The binder covers a largely hydrophobic patch on a STAS domain-containing protein from Rhodospirillales. Helices supply leucine, valine, alanine and phenylalanine side chains along with some acidic ones, and adjoining loops complete the surface. The binder is a nanobody (VHH) of 121 residues.

Target sequence: MKYQVSEKGNTATARISGQMTFSDRGEVSGLALALTRGNLPEIVVDLSAVEYIDSAGLGVLLILREAAQEKGRTITLTGMTGSVKEVLDLACFDTLFTFKS

Starting nanobody: QVQLVESGGGLVQAGGSLRLSCTASGYTISNFLLAWYRQAPGKERELVAAIAIFNITNYADSVKGRFTISRDNTKNTVSLQMDSLKPEDTAVYYCNAKDVFGSGGDRRDFWGQGTQVTVSS

All structures and effects described here are predictions from a structural model, and none has been verified by measurement. Residues are numbered sequentially along each chain, without an antibody numbering scheme.

At the start, CDR2 lies against target Ser55, Leu58, Leu62, Ala91, Cys92, Phe93 and Leu96. CDR3 reaches target Asp54, Ser55, Leu58, Glu86 and Val87, and joins CDR1 at target Leu90. Each candidate carries substitutions in the binder and is compared with its parent, the best design so far.

## Candidate 1: L33F/I53L

Binder Leu33 in CDR1 rests on target Leu90, and binder Ile53 in CDR2 on target Ser55 and Ala91. The predicted effect is strongly negative. The nanobody can no longer be placed reliably; added bulk or altered branching may spoil the fit, even though both positions stay hydrophobic.

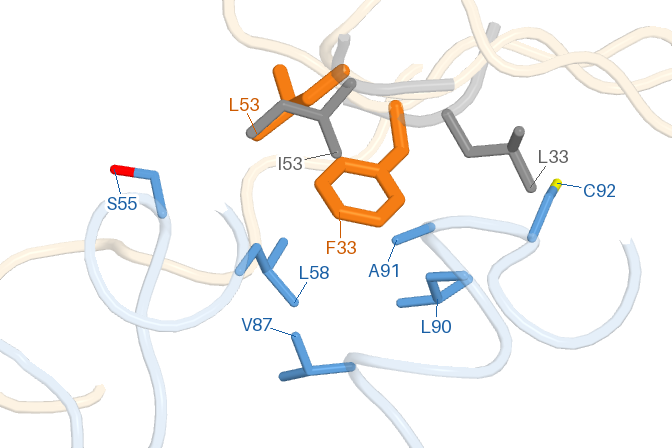
L33F/I53L, with old side chains in gray, new ones in orange, and target residues including Ser55, Leu90 and Ala91 in blue. Here and below, any dashes link polar atoms that lie close in one sampled model; a bond that most other predictions lack is treated as absent in the text.

## Candidate 2: I56E/G105M/R107N

Ile56 in CDR2 touches target Cys92, Phe93 and Leu96. In CDR3, Gly105 has no steady partner, while Arg107 forms a salt bridge with target Glu86 and leans on target Leu90. Predicted affinity decreases sharply. No dependable arrangement emerges, plausibly because a charge meets a nonpolar patch while an ion pair is removed.

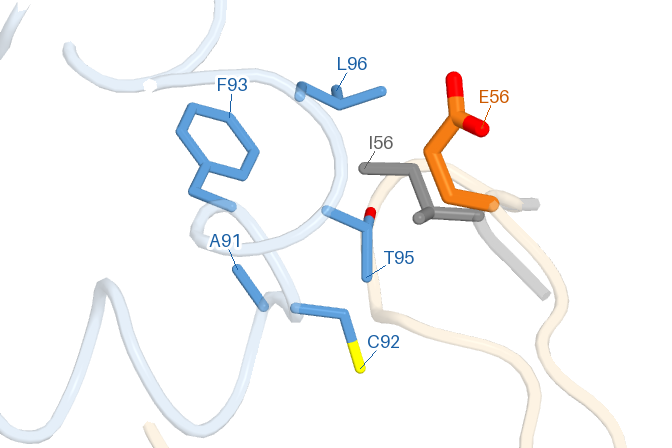
I56E, overlaid on the parent's pose, near target Cys92, Phe93 and Leu96.

## Candidate 3: V100T/G105S

Val100 in CDR3 sits against target Val87 and Leu90, while binder Gly105 makes no lasting contact. Predicted binding is greatly reduced, and the binding geometry is uncertain. Threonine resembles valine in shape, but its hydroxyl may be costly to bury; the serine could also contribute.

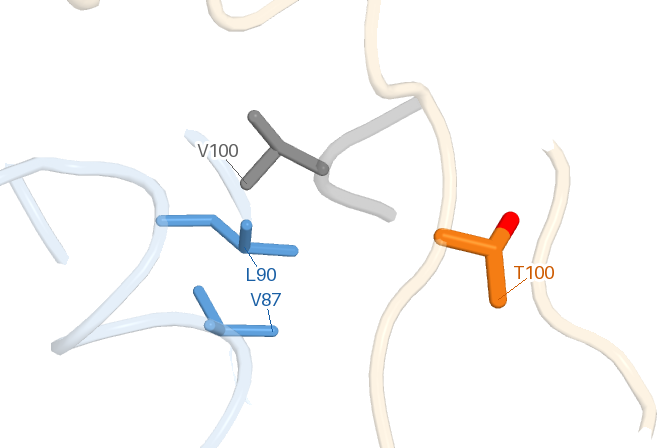
V100T, overlaid on the parent's pose, beside target Val87 and Leu90.

## Candidate 4: I56F/D99L/G104R

Binder Ile56 lies on target Cys92, Phe93 and Leu96, while CDR3 residues Asp99 and Gly104 only graze target Leu90 and Glu86, respectively. The substitutions are predicted to destabilize the complex severely. The new ring may be too large, but there is no trustworthy structure to check.

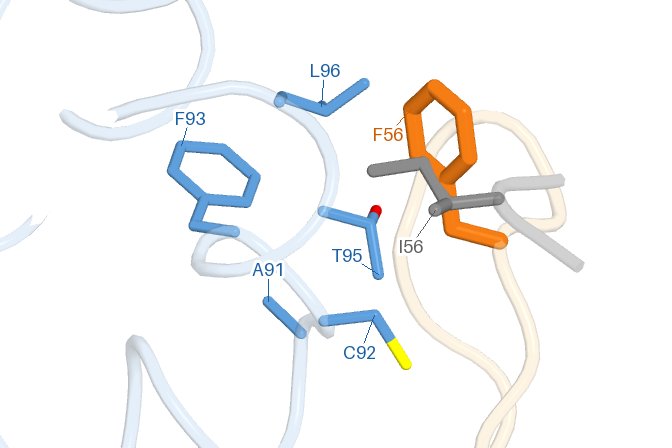
I56F with target Cys92, Phe93 and Leu96.

## Candidate 5: I56V/G104N/R107H

Binder Ile56 covers the patch around target Phe93, binder Gly104 brushes target Glu86, and binder Arg107 pairs with that glutamate. Predicted affinity decreases steeply, and the nanobody's position is unresolved. Valine fills less space and histidine is mostly uncharged, so either could weaken the interface.

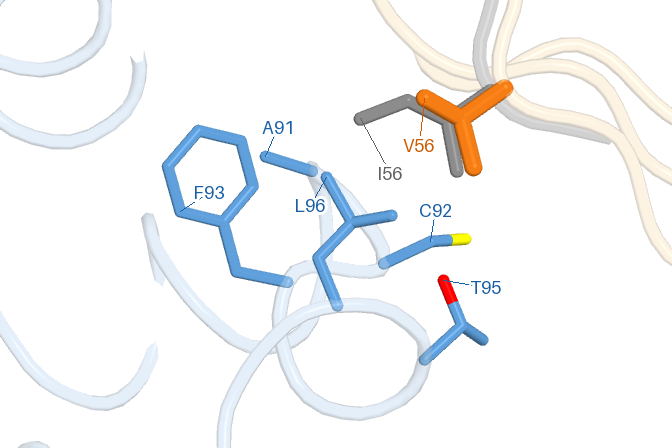
I56V, superimposed on the parent's pose, near target Cys92, Phe93 and Leu96.

## Candidate 6: V100Y/G104R/R107H

Within CDR3, Val100 meets target Val87 and Leu90, Gly104 skims target Glu86, and Arg107 supplies the salt bridge. This combination is predicted to impair binding greatly. With no reliable placement, crowding by tyrosine and loss of the ion pair remain conjectures.

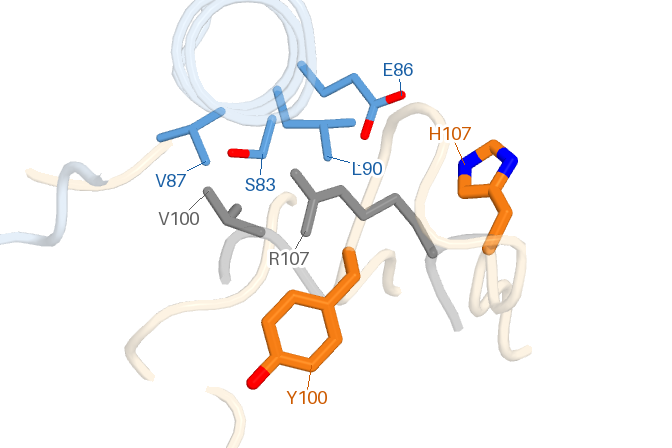
V100Y/R107H, overlaid on the parent's pose, with target Glu86, Val87 and Leu90.

## Candidate 7: F54Y/N58K

In CDR2, Phe54 contacts target Leu58, Leu62 and Phe93, whereas Asn58 has no regular partner. Predicted binding is improved, and this candidate replaces the starting design as parent.

Binder Tyr54 keeps both target leucines, touches target Gly59 in place of Phe93, and hydrogen-bonds to the backbone of target Ser55. Binder Lys58 runs along target Cys92 and Thr95 and forms a salt bridge with target Asp94. Each adds a polar interaction alongside packing, so either or both may explain the gain.

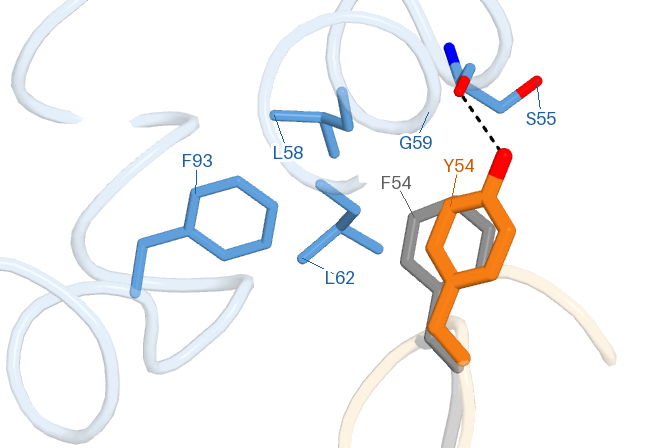
F54Y among target Ser55, Leu58, Gly59, Leu62 and Phe93.

## Candidate 8: I56W/V100I

Binder Ile56 occupies the patch around target Phe93, and binder Val100 touches target Val87 and Leu90. The predicted effect is large and negative. No convincing complex forms in the model, perhaps because tryptophan needs far more room than isoleucine.

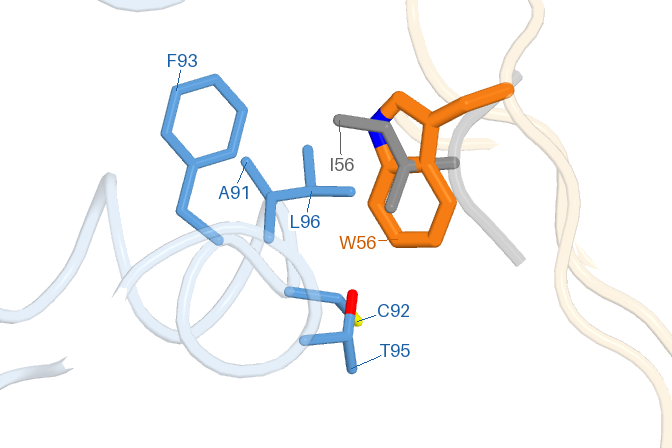
I56W beside target Cys92, Phe93 and Leu96.

## Candidate 9: V100I/S103R/R108L

Of these CDR3 residues, only Val100 steadily contacts the target, at Val87 and Leu90. Predicted affinity increases, and all three substitutions are carried forward.

Binder Ile100 keeps the same partners, binder Arg103 reaches target Tyr52, and binder Leu108 has no steady contact. Elsewhere, binder Ile53 trades target Ala91 for target Leu58. Fuller packing or the arginine's contact with an aromatic ring may help, though neither is isolated. That Ile100 is tolerated here suggests tryptophan was the problem in candidate 8.

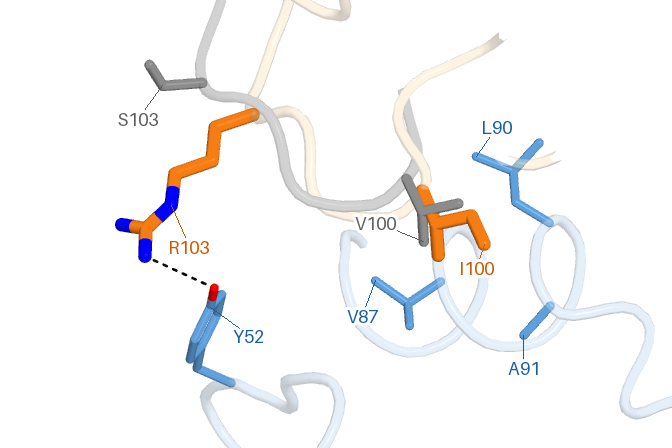
V100I/S103R with target Tyr52, Val87 and Leu90.

## Candidate 10: I56S/K58N

Binder Ile56 meets target Cys92, Phe93 and Leu96, and binder Lys58 pairs with target Asp94. Predicted binding is much reduced, with no well-defined docking. The small polar replacements probably sacrifice both hydrophobic burial and the salt bridge.

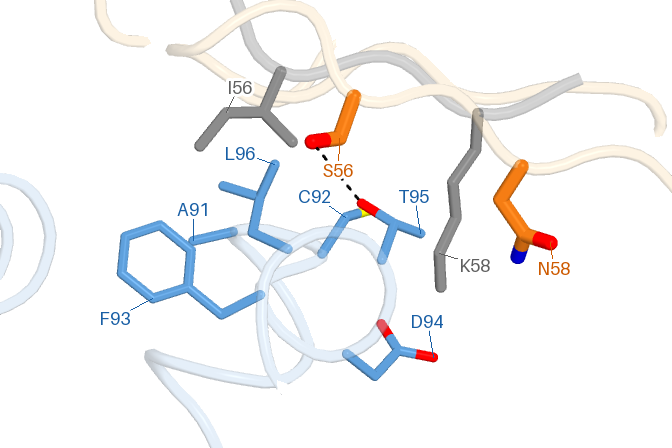
I56S/K58N near target Cys92, Phe93, Asp94 and Leu96.

## Candidate 11: D99E/D106P

In CDR3, Asp99 lightly touches target Leu90 and Asp106 has no consistent partner. The pair is predicted to stabilize the complex, and this candidate becomes the parent.

Binder Glu99 remains marginal, binder Pro106 gains no partner, and binder Ile100 loses target Val87. The contacts do not explain the gain, although proline might stiffen the loop in a useful shape.

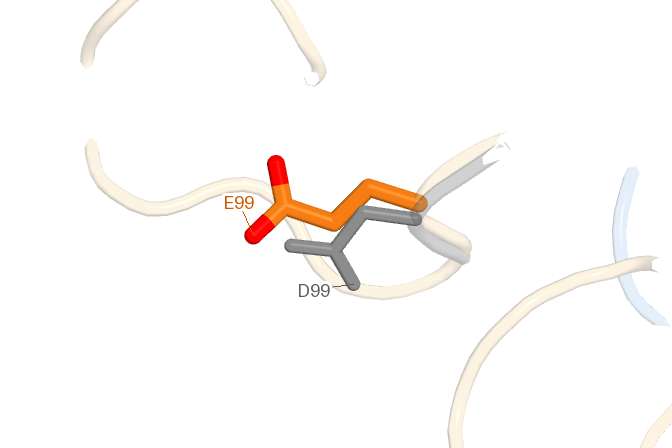
D99E, with no target residue near enough to be drawn.

## Candidate 12: I56F/R107Y

Binder Ile56 rests on target Cys92, Phe93 and Leu96, and binder Arg107 engages target Glu86 and Leu90. Predicted affinity decreases markedly.

The nanobody shifts. Its Phe56 exchanges target Phe93 for Leu62, while its Tyr107 contacts target Tyr52, Ser83 and Val87 and hydrogen-bonds to the backbone of target Ile53. Binder Leu33 and Lys58 also gain contacts. These apparently cannot offset the lost salt bridge and the packing lost at binder Ile53, Tyr54 and Ile100.

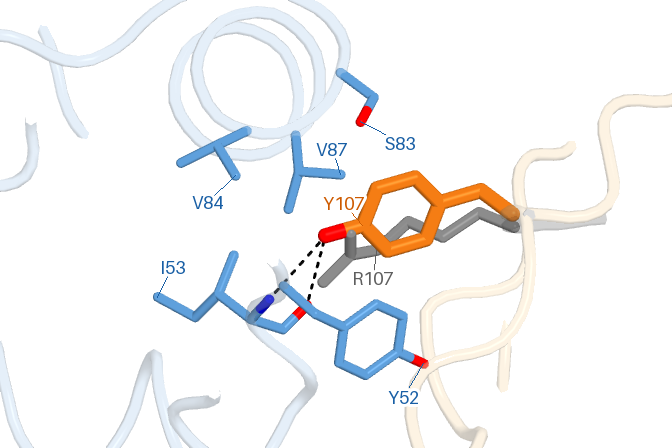
R107Y, with the parent laid onto the new pose, near target Tyr52, Ile53, Ser83 and Val87.

## Candidate 13: L33F/Y54Q

Binder Leu33 touches target Leu90; binder Tyr54 bonds to target Ser55 and covers target Leu58, Gly59 and Leu62. The substitutions are predicted to impair binding severely.

Binder Phe33 adds target Ala91, but binder Gln54 retains only target Leu62, and binder Ile53 and Phe101 both lose target Leu58. Removing the tyrosine ring probably loosens this cluster, though Phe33 may share responsibility.

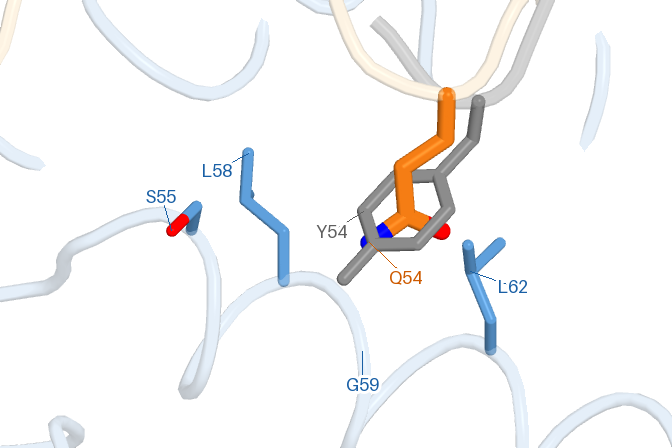
Y54Q facing target Ser55, Leu58, Gly59 and Leu62.

## Candidate 14: L33S/R107Y

Binder Leu33 and Arg107 both lean on target Leu90, and the arginine pairs with target Glu86. The predicted effect is strongly negative.

Binder Ser33 still touches target Leu90 and hydrogen-bonds to its backbone, while binder Tyr107 simply lies against target Glu86. The new bond seems a poor exchange for the ion pair and leucine's nonpolar bulk.

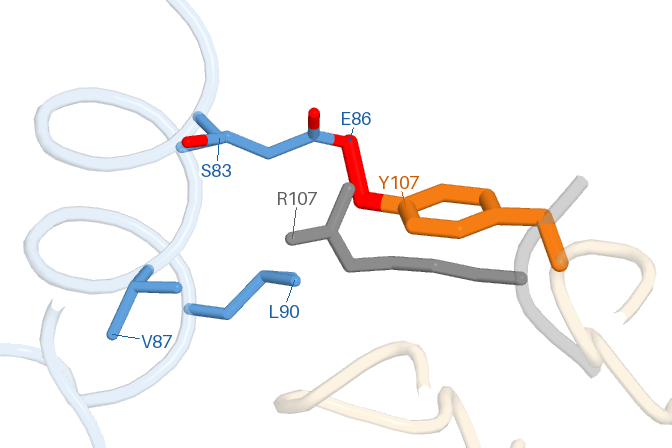
R107Y beside target Ser83, Glu86, Val87 and Leu90.

## Candidate 15: Y54N/I100V/R107E

Binder Tyr54 covers the area around target Leu58, binder Ile100 touches target Leu90, and binder Arg107 pairs with target Glu86. Predicted binding is greatly reduced, leaving the orientation in doubt. Likely causes are the missing ring and repulsion between binder Glu107 and target Glu86.

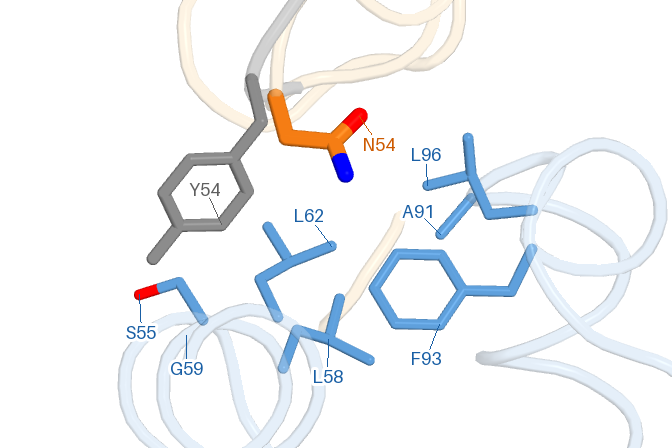
Y54N, overlaid on the parent's pose, near target Ser55, Leu58 and Leu62.

## Candidate 16: T57D/F101D/G102N

Phe101 in CDR3 spans target Asp54, Ser55, Leu58 and Val87. Binder Thr57 in CDR2 and Gly102 in CDR3 just brush target Thr95 and Tyr52, respectively. The set is predicted to destabilize the complex greatly.

Binder Asp101 hydrogen-bonds to target Tyr52 but keeps only target Asp54 of its former partners. Binder Asp57 and Asn102 make no steady contacts, and binder Lys58 loses its salt bridge. Exchanging aromatic packing for a carboxylate beside another acid probably accounts for part of the loss.

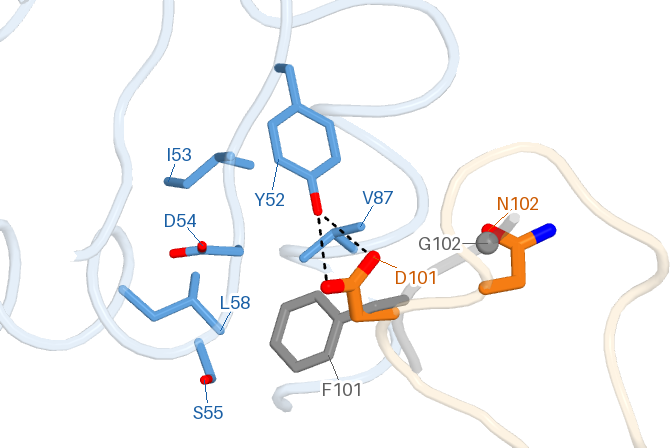
F101D/G102N with target Tyr52, Asp54, Ser55, Leu58 and Val87.

## What the target favors

The best design is candidate 11, which carries F54Y/N58K/D99E/V100I/S103R/D106P/R108L. Its predicted binding is greatly improved over the start, and its interface is modelled with confidence.

Final nanobody: QVQLVESGGGLVQAGGSLRLSCTASGYTISNFLLAWYRQAPGKERELVAAIAIYNITKYADSVKGRFTISRDNTKNTVSLQMDSLKPEDTAVYYCNAKEIFGRGGPRLDFWGQGTQVTVSS

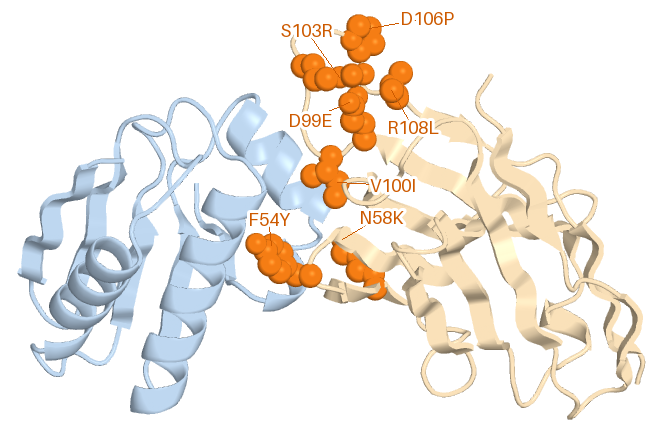
The whole final complex, with the target in pale blue, the binder in pale orange, and side chains that differ from the start as orange spheres.

The predictions favor closely fitted hydrophobic packing, supported by positive charges opposite the target's acids. Because substitutions always come in groups here, preferences at single positions are inferences.

In CDR2, the model favors Ala52 and Ile53 for packing, Tyr54 to cover target Leu58 and Leu62 while bonding to the target Ser55 backbone, Ile56 against target Cys92, Phe93 and Leu96, and Lys58 opposite target Asp94. Binder Leu33, Lys98 and an aliphatic residue at position 100 gather around target Leu90. In CDR3, aromatic Phe101 bridges target Leu58 and Val87, and Arg107 pairs with target Glu86. Peripheral binder positions 99, 103, 106 and 108 appear to leave room for change.

The predictions argue against replacing binder Leu33, Ile56 or Arg107, since every candidate that does so fares far worse, even with similar side chains. They also disfavor trading the rings at binder positions 54 and 101 for smaller polar groups, or accepting a new hydrogen bond at the cost of established packing or a salt bridge.